# Mutating a minibinder against an AbiEii/AbiGii family protein

The target is a bacterial nucleotidyl transferase of the AbiEii/AbiGii toxin family.

Target sequence: MNPKVLPAEAWAVVKSLGSTDLLNGWILAGGTALALQLGHRVSVDLDFFRHEDFEVPPLREALAGLGKFEVSAMAPGTLHCRLDDIRLTFLRSEVPFLYEPVPYRGLHLADVRDIAAMKVIAVAGRGAKKDFIDLHAYLEAGASFPDLMALVQQRYRNTEFNVMHLLRSLVYFDDAETEPMPKMLSKTGWPEIRMRLEREARDWAP

Starting binder: MTKQEELIEKFAEFIEAILETANNPDMSKEQIKQTIKAFGKQLKEFKKEIEPDVFNRELRKFVRRLIARGSLAVLVVARYLR

In silico complex, binder last:
């Protein structure tokens, strides 16, 4: 685990959350859960997921009791907010995690295989530079791209998705090009990341 | 920061939440529909508070990004352009 990926103010929020039972049943995923396990970049957002339904109003009330709290967006099964200026997302997910979560410092971290599969879908939905960086870090840790695509198909086996759209999204960098690099803890540059993803998508595509 | 600048930042965060939700395969079709409806209500509140020309300009930028990605969120968001 790589605790340096999270700044001190984010760790303070994790500690506040852990001082209660609020996180029971919640799994941390997204870029921060991946960065804690791979150590490739600084990440500060805390994205929490659970399969079981939850009520947003009691969660809001509990969070508001812990510090400076603002709601960014909410809906049934969805809360986007800030606690002490740290972005938090709490989302009910229809898709069960394939692998057991990893406990760490009061968090339950999603397995990197589940996170990588989720990141493929995130690239198709928004194409943020961080998403490409994260997928590259997963592959650099020794994962194969064909196995990643198989994980996507397994995780989302009950969901309709367009494989060709996913592949096109994985090499569509235009929106990401305008975004600044996050603070990297590895030596990887953006051109290297693009080249790796282009090669992997080309070699896998029919 | 001015009050309008703060509202515009909050609006940008809200719009990113729409993006994350509208094509999220981890959500059921019913959950997506309910979430988009709830976000429409919140979008109306931003429209009331942000200066109209600023609201439309920011929303138009975002709609162009959604269209470029083929996002279904466009169907919700575009209804609020004038």
């Amino acid at each position: 685990m790589n605790p340096k990926v999270l700044p001190a103010e984010a760790w303070a929020v994790v500690k506040s959350l852990g001082s209660t039972d609020l996180l029971n049943g919640w799994i941390l995923a997204g870029g921060t859960a991946l960065a804690l396990q791979l150590g490739h970049r600084v990440s500060v957002d805390l994205d929490f997921f659970r399969h079981e339904d939850f009520e947003v109003p009691p969660l809001r009330e509990a969070l508001a009791g812990l510090g400076k709290f603002e709601v960014s967006a909410m809906a049934p099964g969805t809360l986007h907010c800030r606690l002490d200026d740290i972005r938090l997302t709490f989302l009910r997910s229809e898709v069960p995690f394939l692998y057991e979560p990893v406990p760490y410092r009061g968090l339950h971290l999603a397995d990197v295989r589940d996170i990588a599969a989720m990141k493929v879908i995130a690239v198709a939905g928004r194409g943020a530079k961080k998403d490409f960086i994260d997928l590259h870090a997963y592959l650099e840790a020794g994962a194969s791209f064909p196995d990643l695509m198989a994980l996507v198909q397994q995780r989302y086996r009950n969901t309709e998705f367009n494989v060709m759209h996913l592949l096109r999204s994985l090499v569509y960098f235009d929106d990401a090009e305008t975004e600044p690099m996050p603070k990297m803890l590895s030596k990887t540059g953006w051109p290297e990341i693009r080249m790796r993803l282009e090669r992997e998508a080309r070699d896998w595509a029919p | 920061m001015t009050k309008q600048e703060e509202l515009i930042e909050k609006f940008a965060e809200f719009i990113e939440a729409i993006l994350e939700t509208a094509n999220n395969p981890d959500m059921s079709k019913e959950q997506i529909k309910q979430t988009i409806k709830a976000f429409g209500k919140q979008l109306k509140e931003f429209k009331k508070e942000i200066e109209p020309d600023v609201f439309n300009r920011e929303l138009r930028k975002f709609v162009r990004r959604l269209i470029a990605r083929g996002s279904l969120a466009v169907l919700v968001v575009a209804r609020y352009l004038r």

All structures here are computer models, and all effects on binding are predicted from them rather than measured.

## 1. S71K

Binder loop residue S71 has no steady target contact. What does a lysine do here?

Prediction: The variant comes out about level with the starting design, which remains the current lead. K71 only grazes target A124 and G125, probably too lightly to matter.

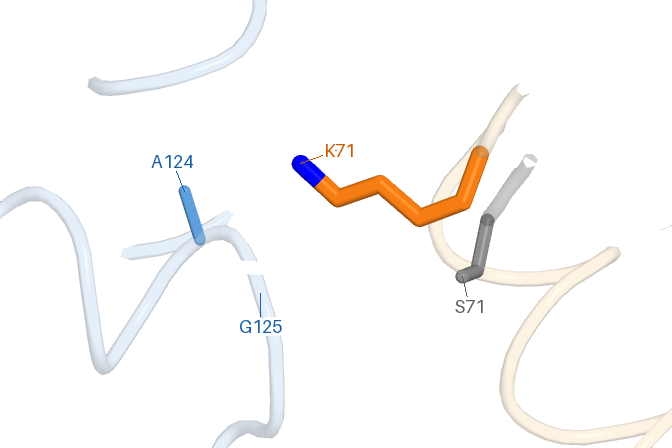
S71K beside target A124 and G125, with the old side chain gray, the new one orange and the target blue. In every panel, a dashed line is a polar contact in that particular model; the description keeps to bonds found in a majority of the models.

## 2. K10Y + E13L + N24D + P25S

Binder E13 forms a salt bridge with target R82, P25 rests on target I121 and Y156, and K10 and N24 make only slight contact. How does replacing all four fare?

Prediction: It comes out far behind, with no reliable binding pose. Losing both a charge pair and proline's nonpolar packing may be responsible.

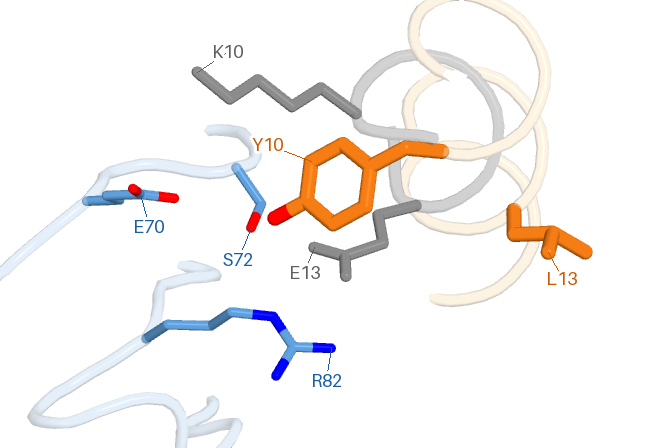
E13L and K10Y laid onto the earlier pose, near target E70, S72 and R82.

## 3. A17G + N23G + F39N + R69Y

Binder A17 and F39 lie against target H80 and A73 respectively, N23 brushes target I121, and R69 pairs with target D175. What follows when they change together?

Prediction: The variant falls far behind and cannot be placed with confidence. Glycines can loosen a helix, and an aromatic contact and a salt bridge are removed too, so no single cause stands out.

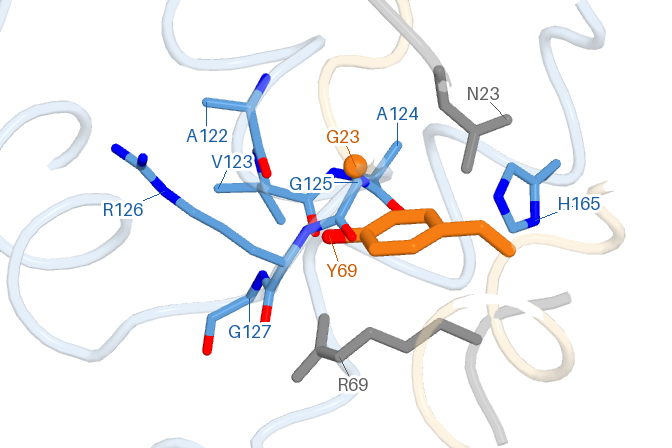
R69Y and N23G laid onto the earlier pose, near target A122 through G127 and H165.

## 4. E13M + M27N + S28N + F39G

Binder E13, M27, S28 and F39 touch target R82, L91, E94 and A73, in that order. Where does this set of replacements land?

Prediction: Far behind the current lead, without a dependable pose. Removing the E13 charge and two hydrophobic side chains plausibly leaves too little to hold the binder in place.

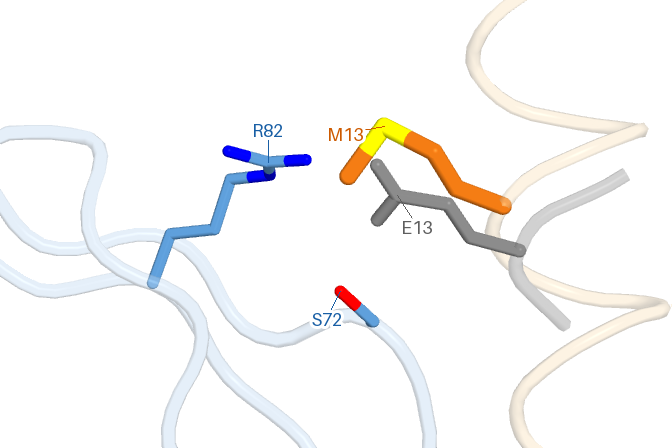
E13M with target S72 and R82.

## 5. Q34F

Q34, in the binder's second helix, makes no lasting target contact. Does an aromatic ring change things?

Prediction: The two designs come out roughly even. F34 settles against target P76 and binder N23 meets target R126, but binder A38 leaves target A75, so gains and losses may cancel.

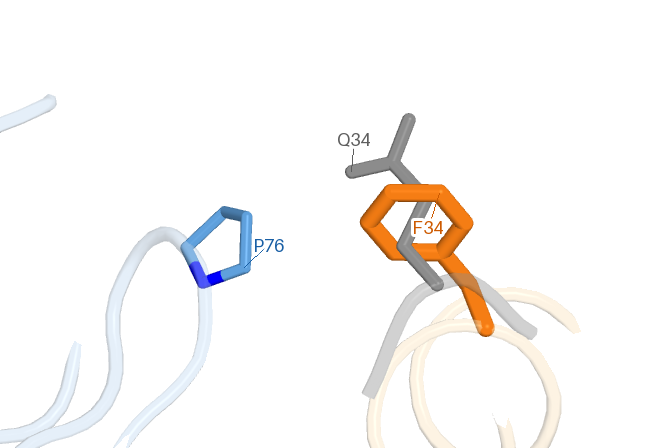
Q34F with target P76.

## 6. E13K + F14G + S28F + Q42H

Binder E13 pairs with target R82, F14 and S28 touch target A73 and E94, and Q42 hydrogen-bonds to the backbone of target M74. What is the combined effect?

Prediction: This variant trails by a wide margin, and no convincing pose emerges. Lysine could repel target R82, and glycine removes the F14 ring, but their effects cannot be separated from the rest.

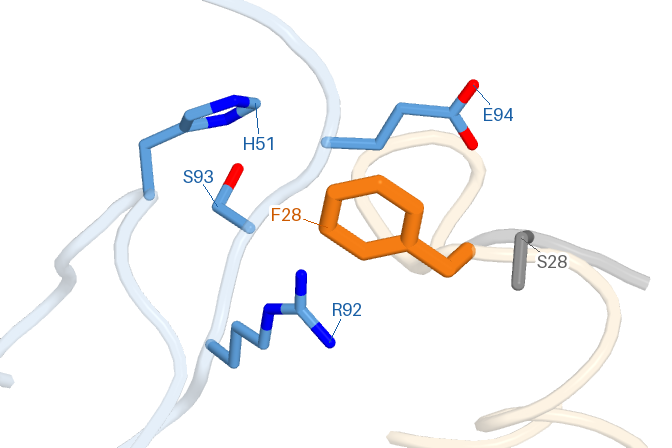
S28F with target H51, R92, S93 and E94.

## 7. N24Q

N24, at the end of the binder's first helix, only just reaches target L91. What does lengthening it by one methylene do?

Prediction: N24Q comes out ahead and becomes the current lead. Q24 packs against target F49 and L91, and binder S28 gains a hydrogen bond to target E94. The extra length probably lets the side chain reach this hydrophobic patch.

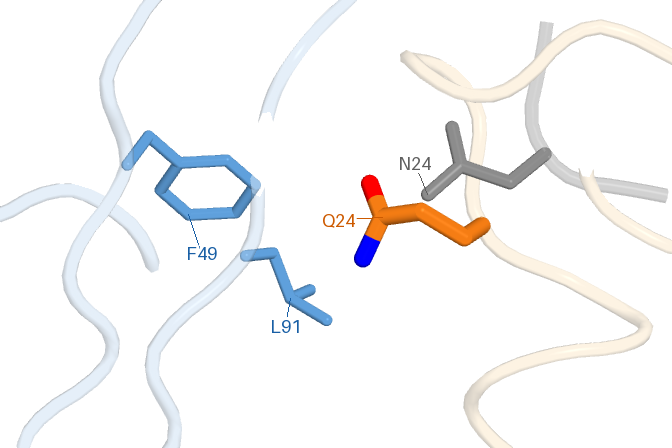
N24Q with target F49 and L91.

## 8. E20H + N23G + P25R + D26L

In the current lead, E20 pairs with target R87, N23 touches target G125 and R126, and P25 sits on target M118, I121 and Y156. Binder D26 bonds with target S93, E94, R155 and Y156. How does remodelling this stretch turn out?

Prediction: The variant moves ahead, and all four mutations join N24Q in the current lead. H20 packs against target H80, T89 and R126, hydrogen-bonding to the last, while G23 makes a backbone hydrogen bond with target A122. R25 forms a salt bridge with target E94 and hydrogen-bonds to target T78 and the backbones of P76, G77 and R92. L26 takes over the packing on target I121 and Y156.

The set seems to add a polar network while keeping that hydrophobic surface covered, though no one mutation can take the credit.

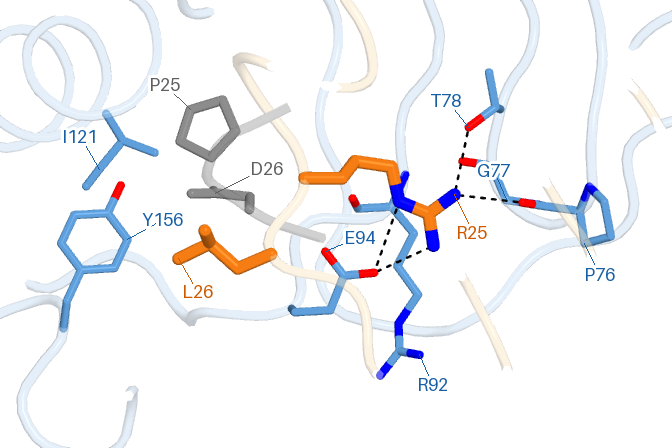
P25R and D26L with target P76, G77, T78, R92, E94, I121 and Y156.

## 9. A22L + R25P + L26F + Q31R

Binder R25 holds that network, L26 covers target I121 and Y156, Q31 hydrogen-bonds to target E94, and A22 skims target G125. What happens when these are exchanged?

Prediction: The result is about level, so the current lead stays. R31 picks up the hydrogen bonds to target P76, G77, T78 and R92, P25 returns to target I121 and Y156, and F26 meets target V95. Apparently an arginine can serve this site from either position.

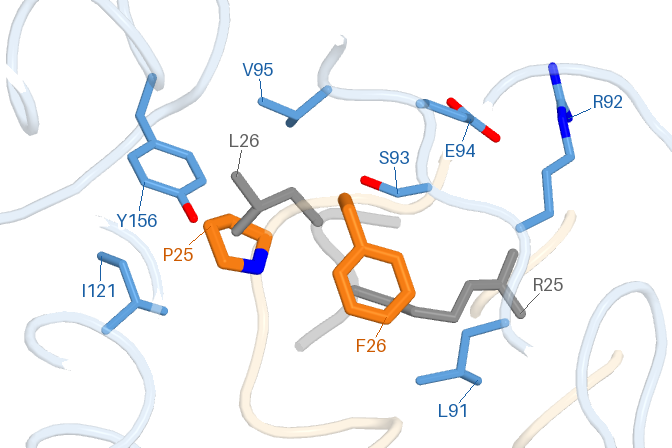
R25P and L26F, with the old binder laid onto the new pose, near target L91 through V95, I121 and Y156.

## 10. E13I + A38G + Q42E + R65Q

Binder E13 now pairs with target R82 and R87. A38 touches target A75, Q42 bonds to target M74, and R65 grazes target D175 and E179. How does this combination compare?

Prediction: It ends up far behind. I13 cannot form salt bridges and only brushes target S72, G38 retains little contact, and binder R25 loses part of its network. E42 keeps its hydrogen bond, making the lost charge pairs a likelier cause.

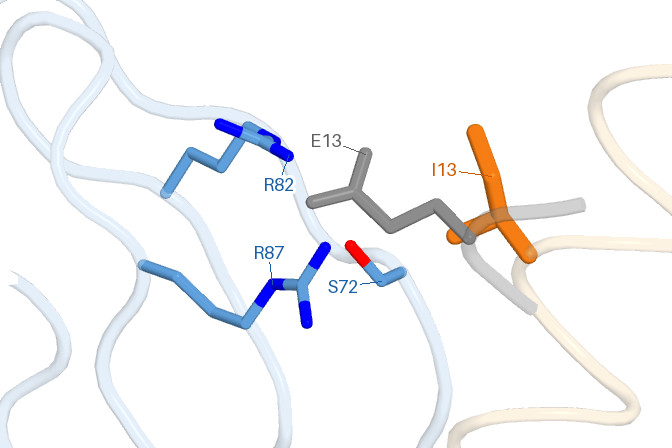
E13I with target S72, R82 and R87.

## 11. E13Q + H20N + G23K + Q31M

Binder E13 engages target R82 and R87, H20 lies against target H80, T89 and R126, and G23 and Q31 hydrogen-bond to target A122 and E94. What do these replacements bring?

Prediction: The variant comes out far behind. Q13 touches target R82 without pairing charges, N20 scarcely reaches target H80, and binder R25 loses target E94. A new salt bridge from K23 to target D131 seems unable to compensate.

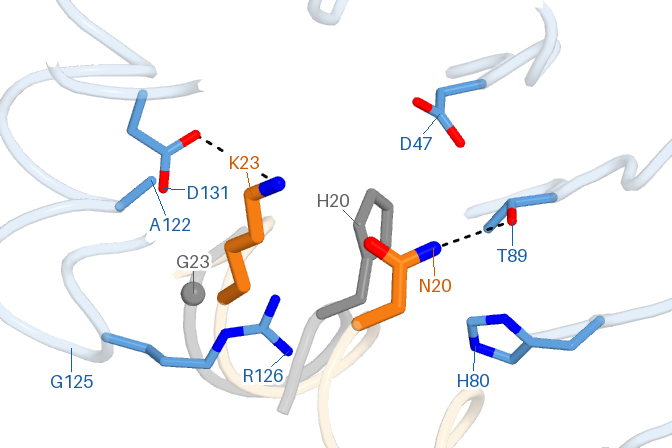
H20N and G23K with target D47, H80, T89, A122, G125, R126 and D131.

## 12. F14P + L19M + G23A + Q42F

Binder F14 rests on target A73, L19 brushes target G125 and R126, and G23 and Q42 bond to the target backbone. How does the binder respond?

Prediction: It drops far behind, with no trustworthy pose. Proline both removes the F14 ring and tends to break helices, while phenylalanine cannot make the Q42 side-chain hydrogen bond. Either could contribute.

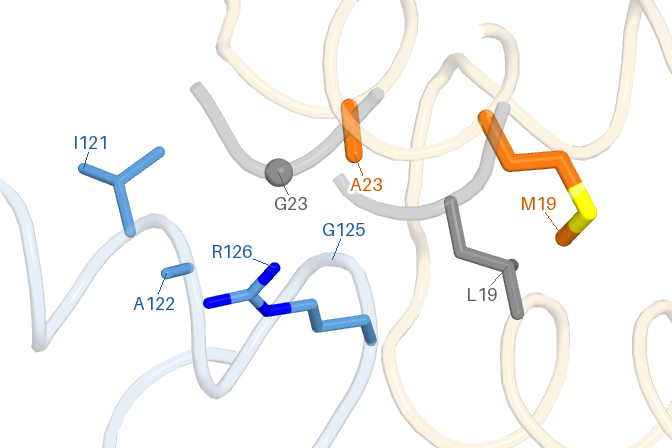
G23A and L19M with target I121, A122, G125 and R126.

## 13. R25K + Q31K + F39Y + R65E

Binder R25 and Q31 both engage target E94, F39 spans target A73 to A75, and R65 lies near target D175 and E179. What comes of these four swaps?

Prediction: They put the variant far behind. The pose shifts, K25 rests on target I121, and Y39 makes only glancing contact. Lysine keeps arginine's charge but probably cannot reproduce its spread of hydrogen bonds, though the other mutations may share the blame.

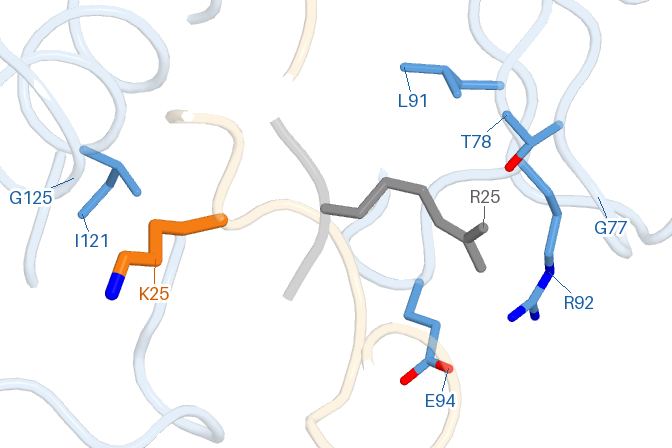
R25K with target G77, T78, L91, R92, E94, I121 and G125.

## 14. E13I + L19F + A22V + R65H

Binder E13 pairs with target R82 and R87, whereas L19, A22 and R65 touch the target only lightly. Where does this variant finish?

Prediction: Far behind the current lead. F19 and H65 gain contacts with target R126, but the E13 salt bridges vanish and binder Q24 leaves target F49 and L91. Those losses appear to outweigh the gains.

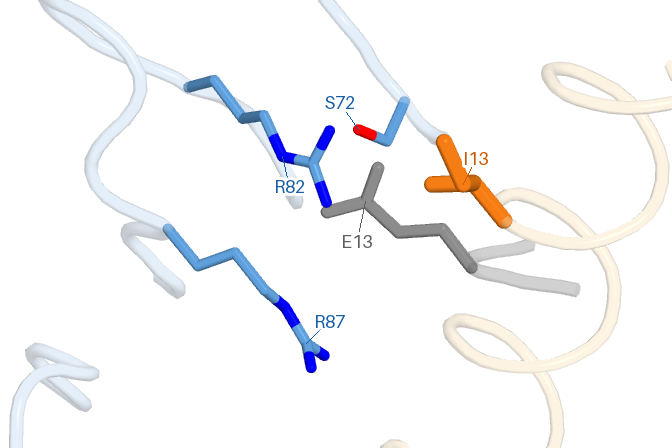
E13I beside target S72, R82 and R87.

## 15. E16D

E16, in the binder's first helix, has no regular partner on the target. Does a shorter acid matter?

Prediction: The variant comes out about even and is not kept. D16 also stays clear of the target, which likely explains the tolerance despite a few shifted contacts elsewhere.

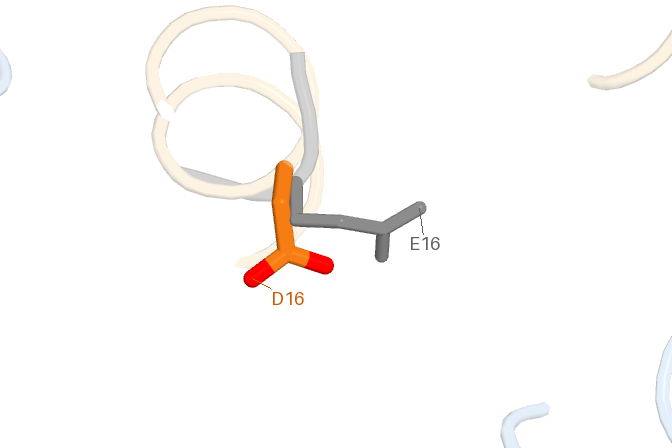
E16D, with no target residue close enough to draw.

## 16. F14N

Binder F14 packs against target A73. What happens with a small polar side chain in its place?

Prediction: This mutation alone sends the design far behind, leaving no reliable pose. The modest contact hardly explains so large an effect; the ring may also brace the binder's own helices.

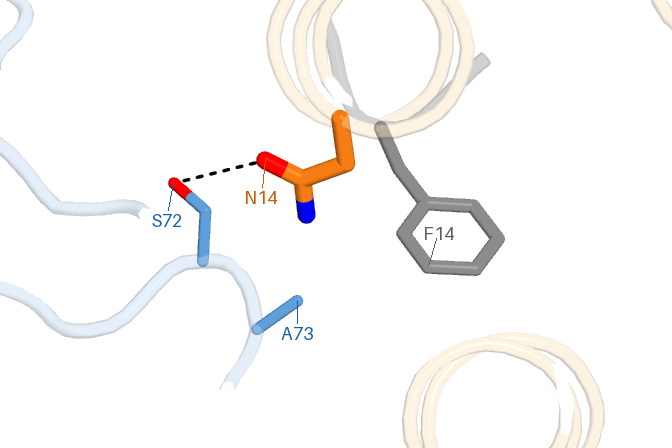
F14N with target S72 and A73.

## 17. K41E

K41, in the binder's second helix, has no consistent target contact. What does reversing its charge do?

Prediction: It is roughly a tie, and the current lead is unchanged. E41 finds no target partner either, suggesting that charge here matters little.

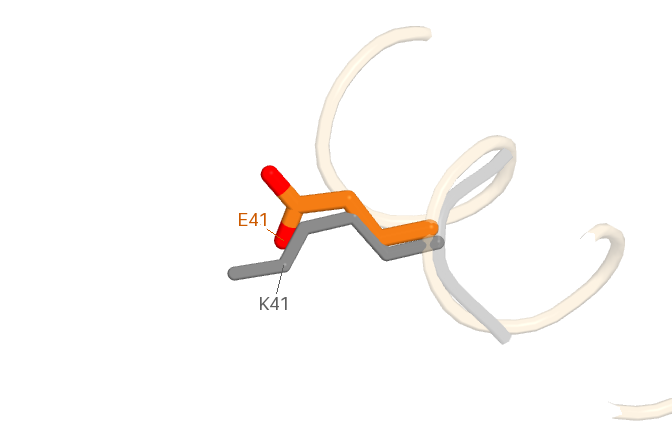
K41E, with no target residue near enough to show.

## 18. G23V + R25Y + R65N + R69W

Binder G23 bonds to target A122, R25 and R69 form salt bridges with target E94 and D175, and R65 makes slight contact. How do uncharged replacements fare?

Prediction: They come out far behind. V23 touches target G125 and R126, Y25 moves to target I121 and T159, and W69 has no steady contact. The new packing probably cannot replace the polar bonds of R25 and R69.

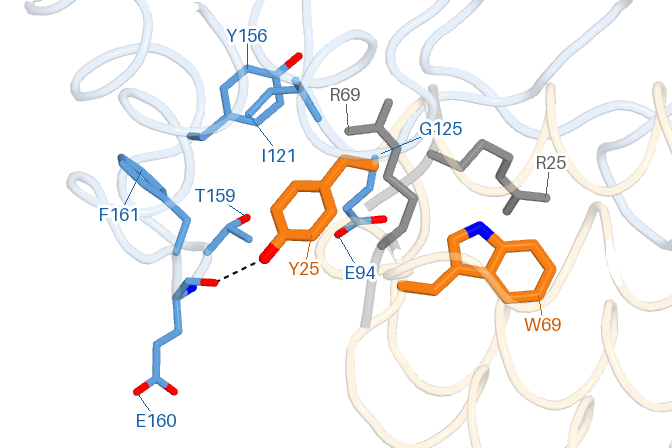
R25Y and R69W with target E94, I121, G125, Y156 and T159 through F161.

## The final design and what the predictions favor

The best design is variant 8, which carries E20H + N23G + N24Q + P25R + D26L and comes out far ahead of the start in the prediction.

Final binder: MTKQEELIEKFAEFIEAILHTAGQRLMSKEQIKQTIKAFGKQLKEFKKEIEPDVFNRELRKFVRRLIARGSLAVLVVARYLR

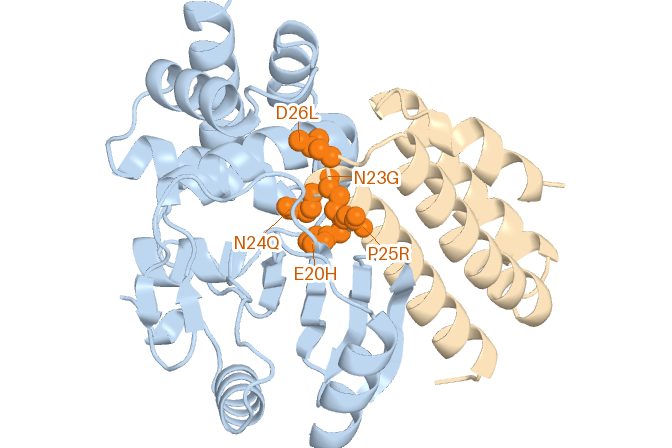
The final complex, with the target pale blue, the binder pale orange and side chains that differ from the start as orange spheres.

The clearest evidence comes from single mutations: the predictions favor phenylalanine over asparagine at binder position 14, and a glutamine at 24 that reaches target F49 and L91.

Combined mutations suggest the rest. In the binder's first helix, they favor an acid at 13 facing target R82 and R87, histidine at 20 against target H80 and R126, and glycine at 23 beside target A122. The following loop does best with a nonpolar residue on target I121 and Y156, and an arginine at 25, or alternatively at nearby 31, bonding to target P76 through T78 and R92. Binder F39 and Q42 line target A73 to A75, and binder R69 pairs with target D175.

The predictions argue against removing the charge at binder position 13, stripping the rings from 14 or 39, or trading the interface arginines for aromatics. The mutations tried at binder positions 16, 34, 41 and 71 make little difference to predicted binding.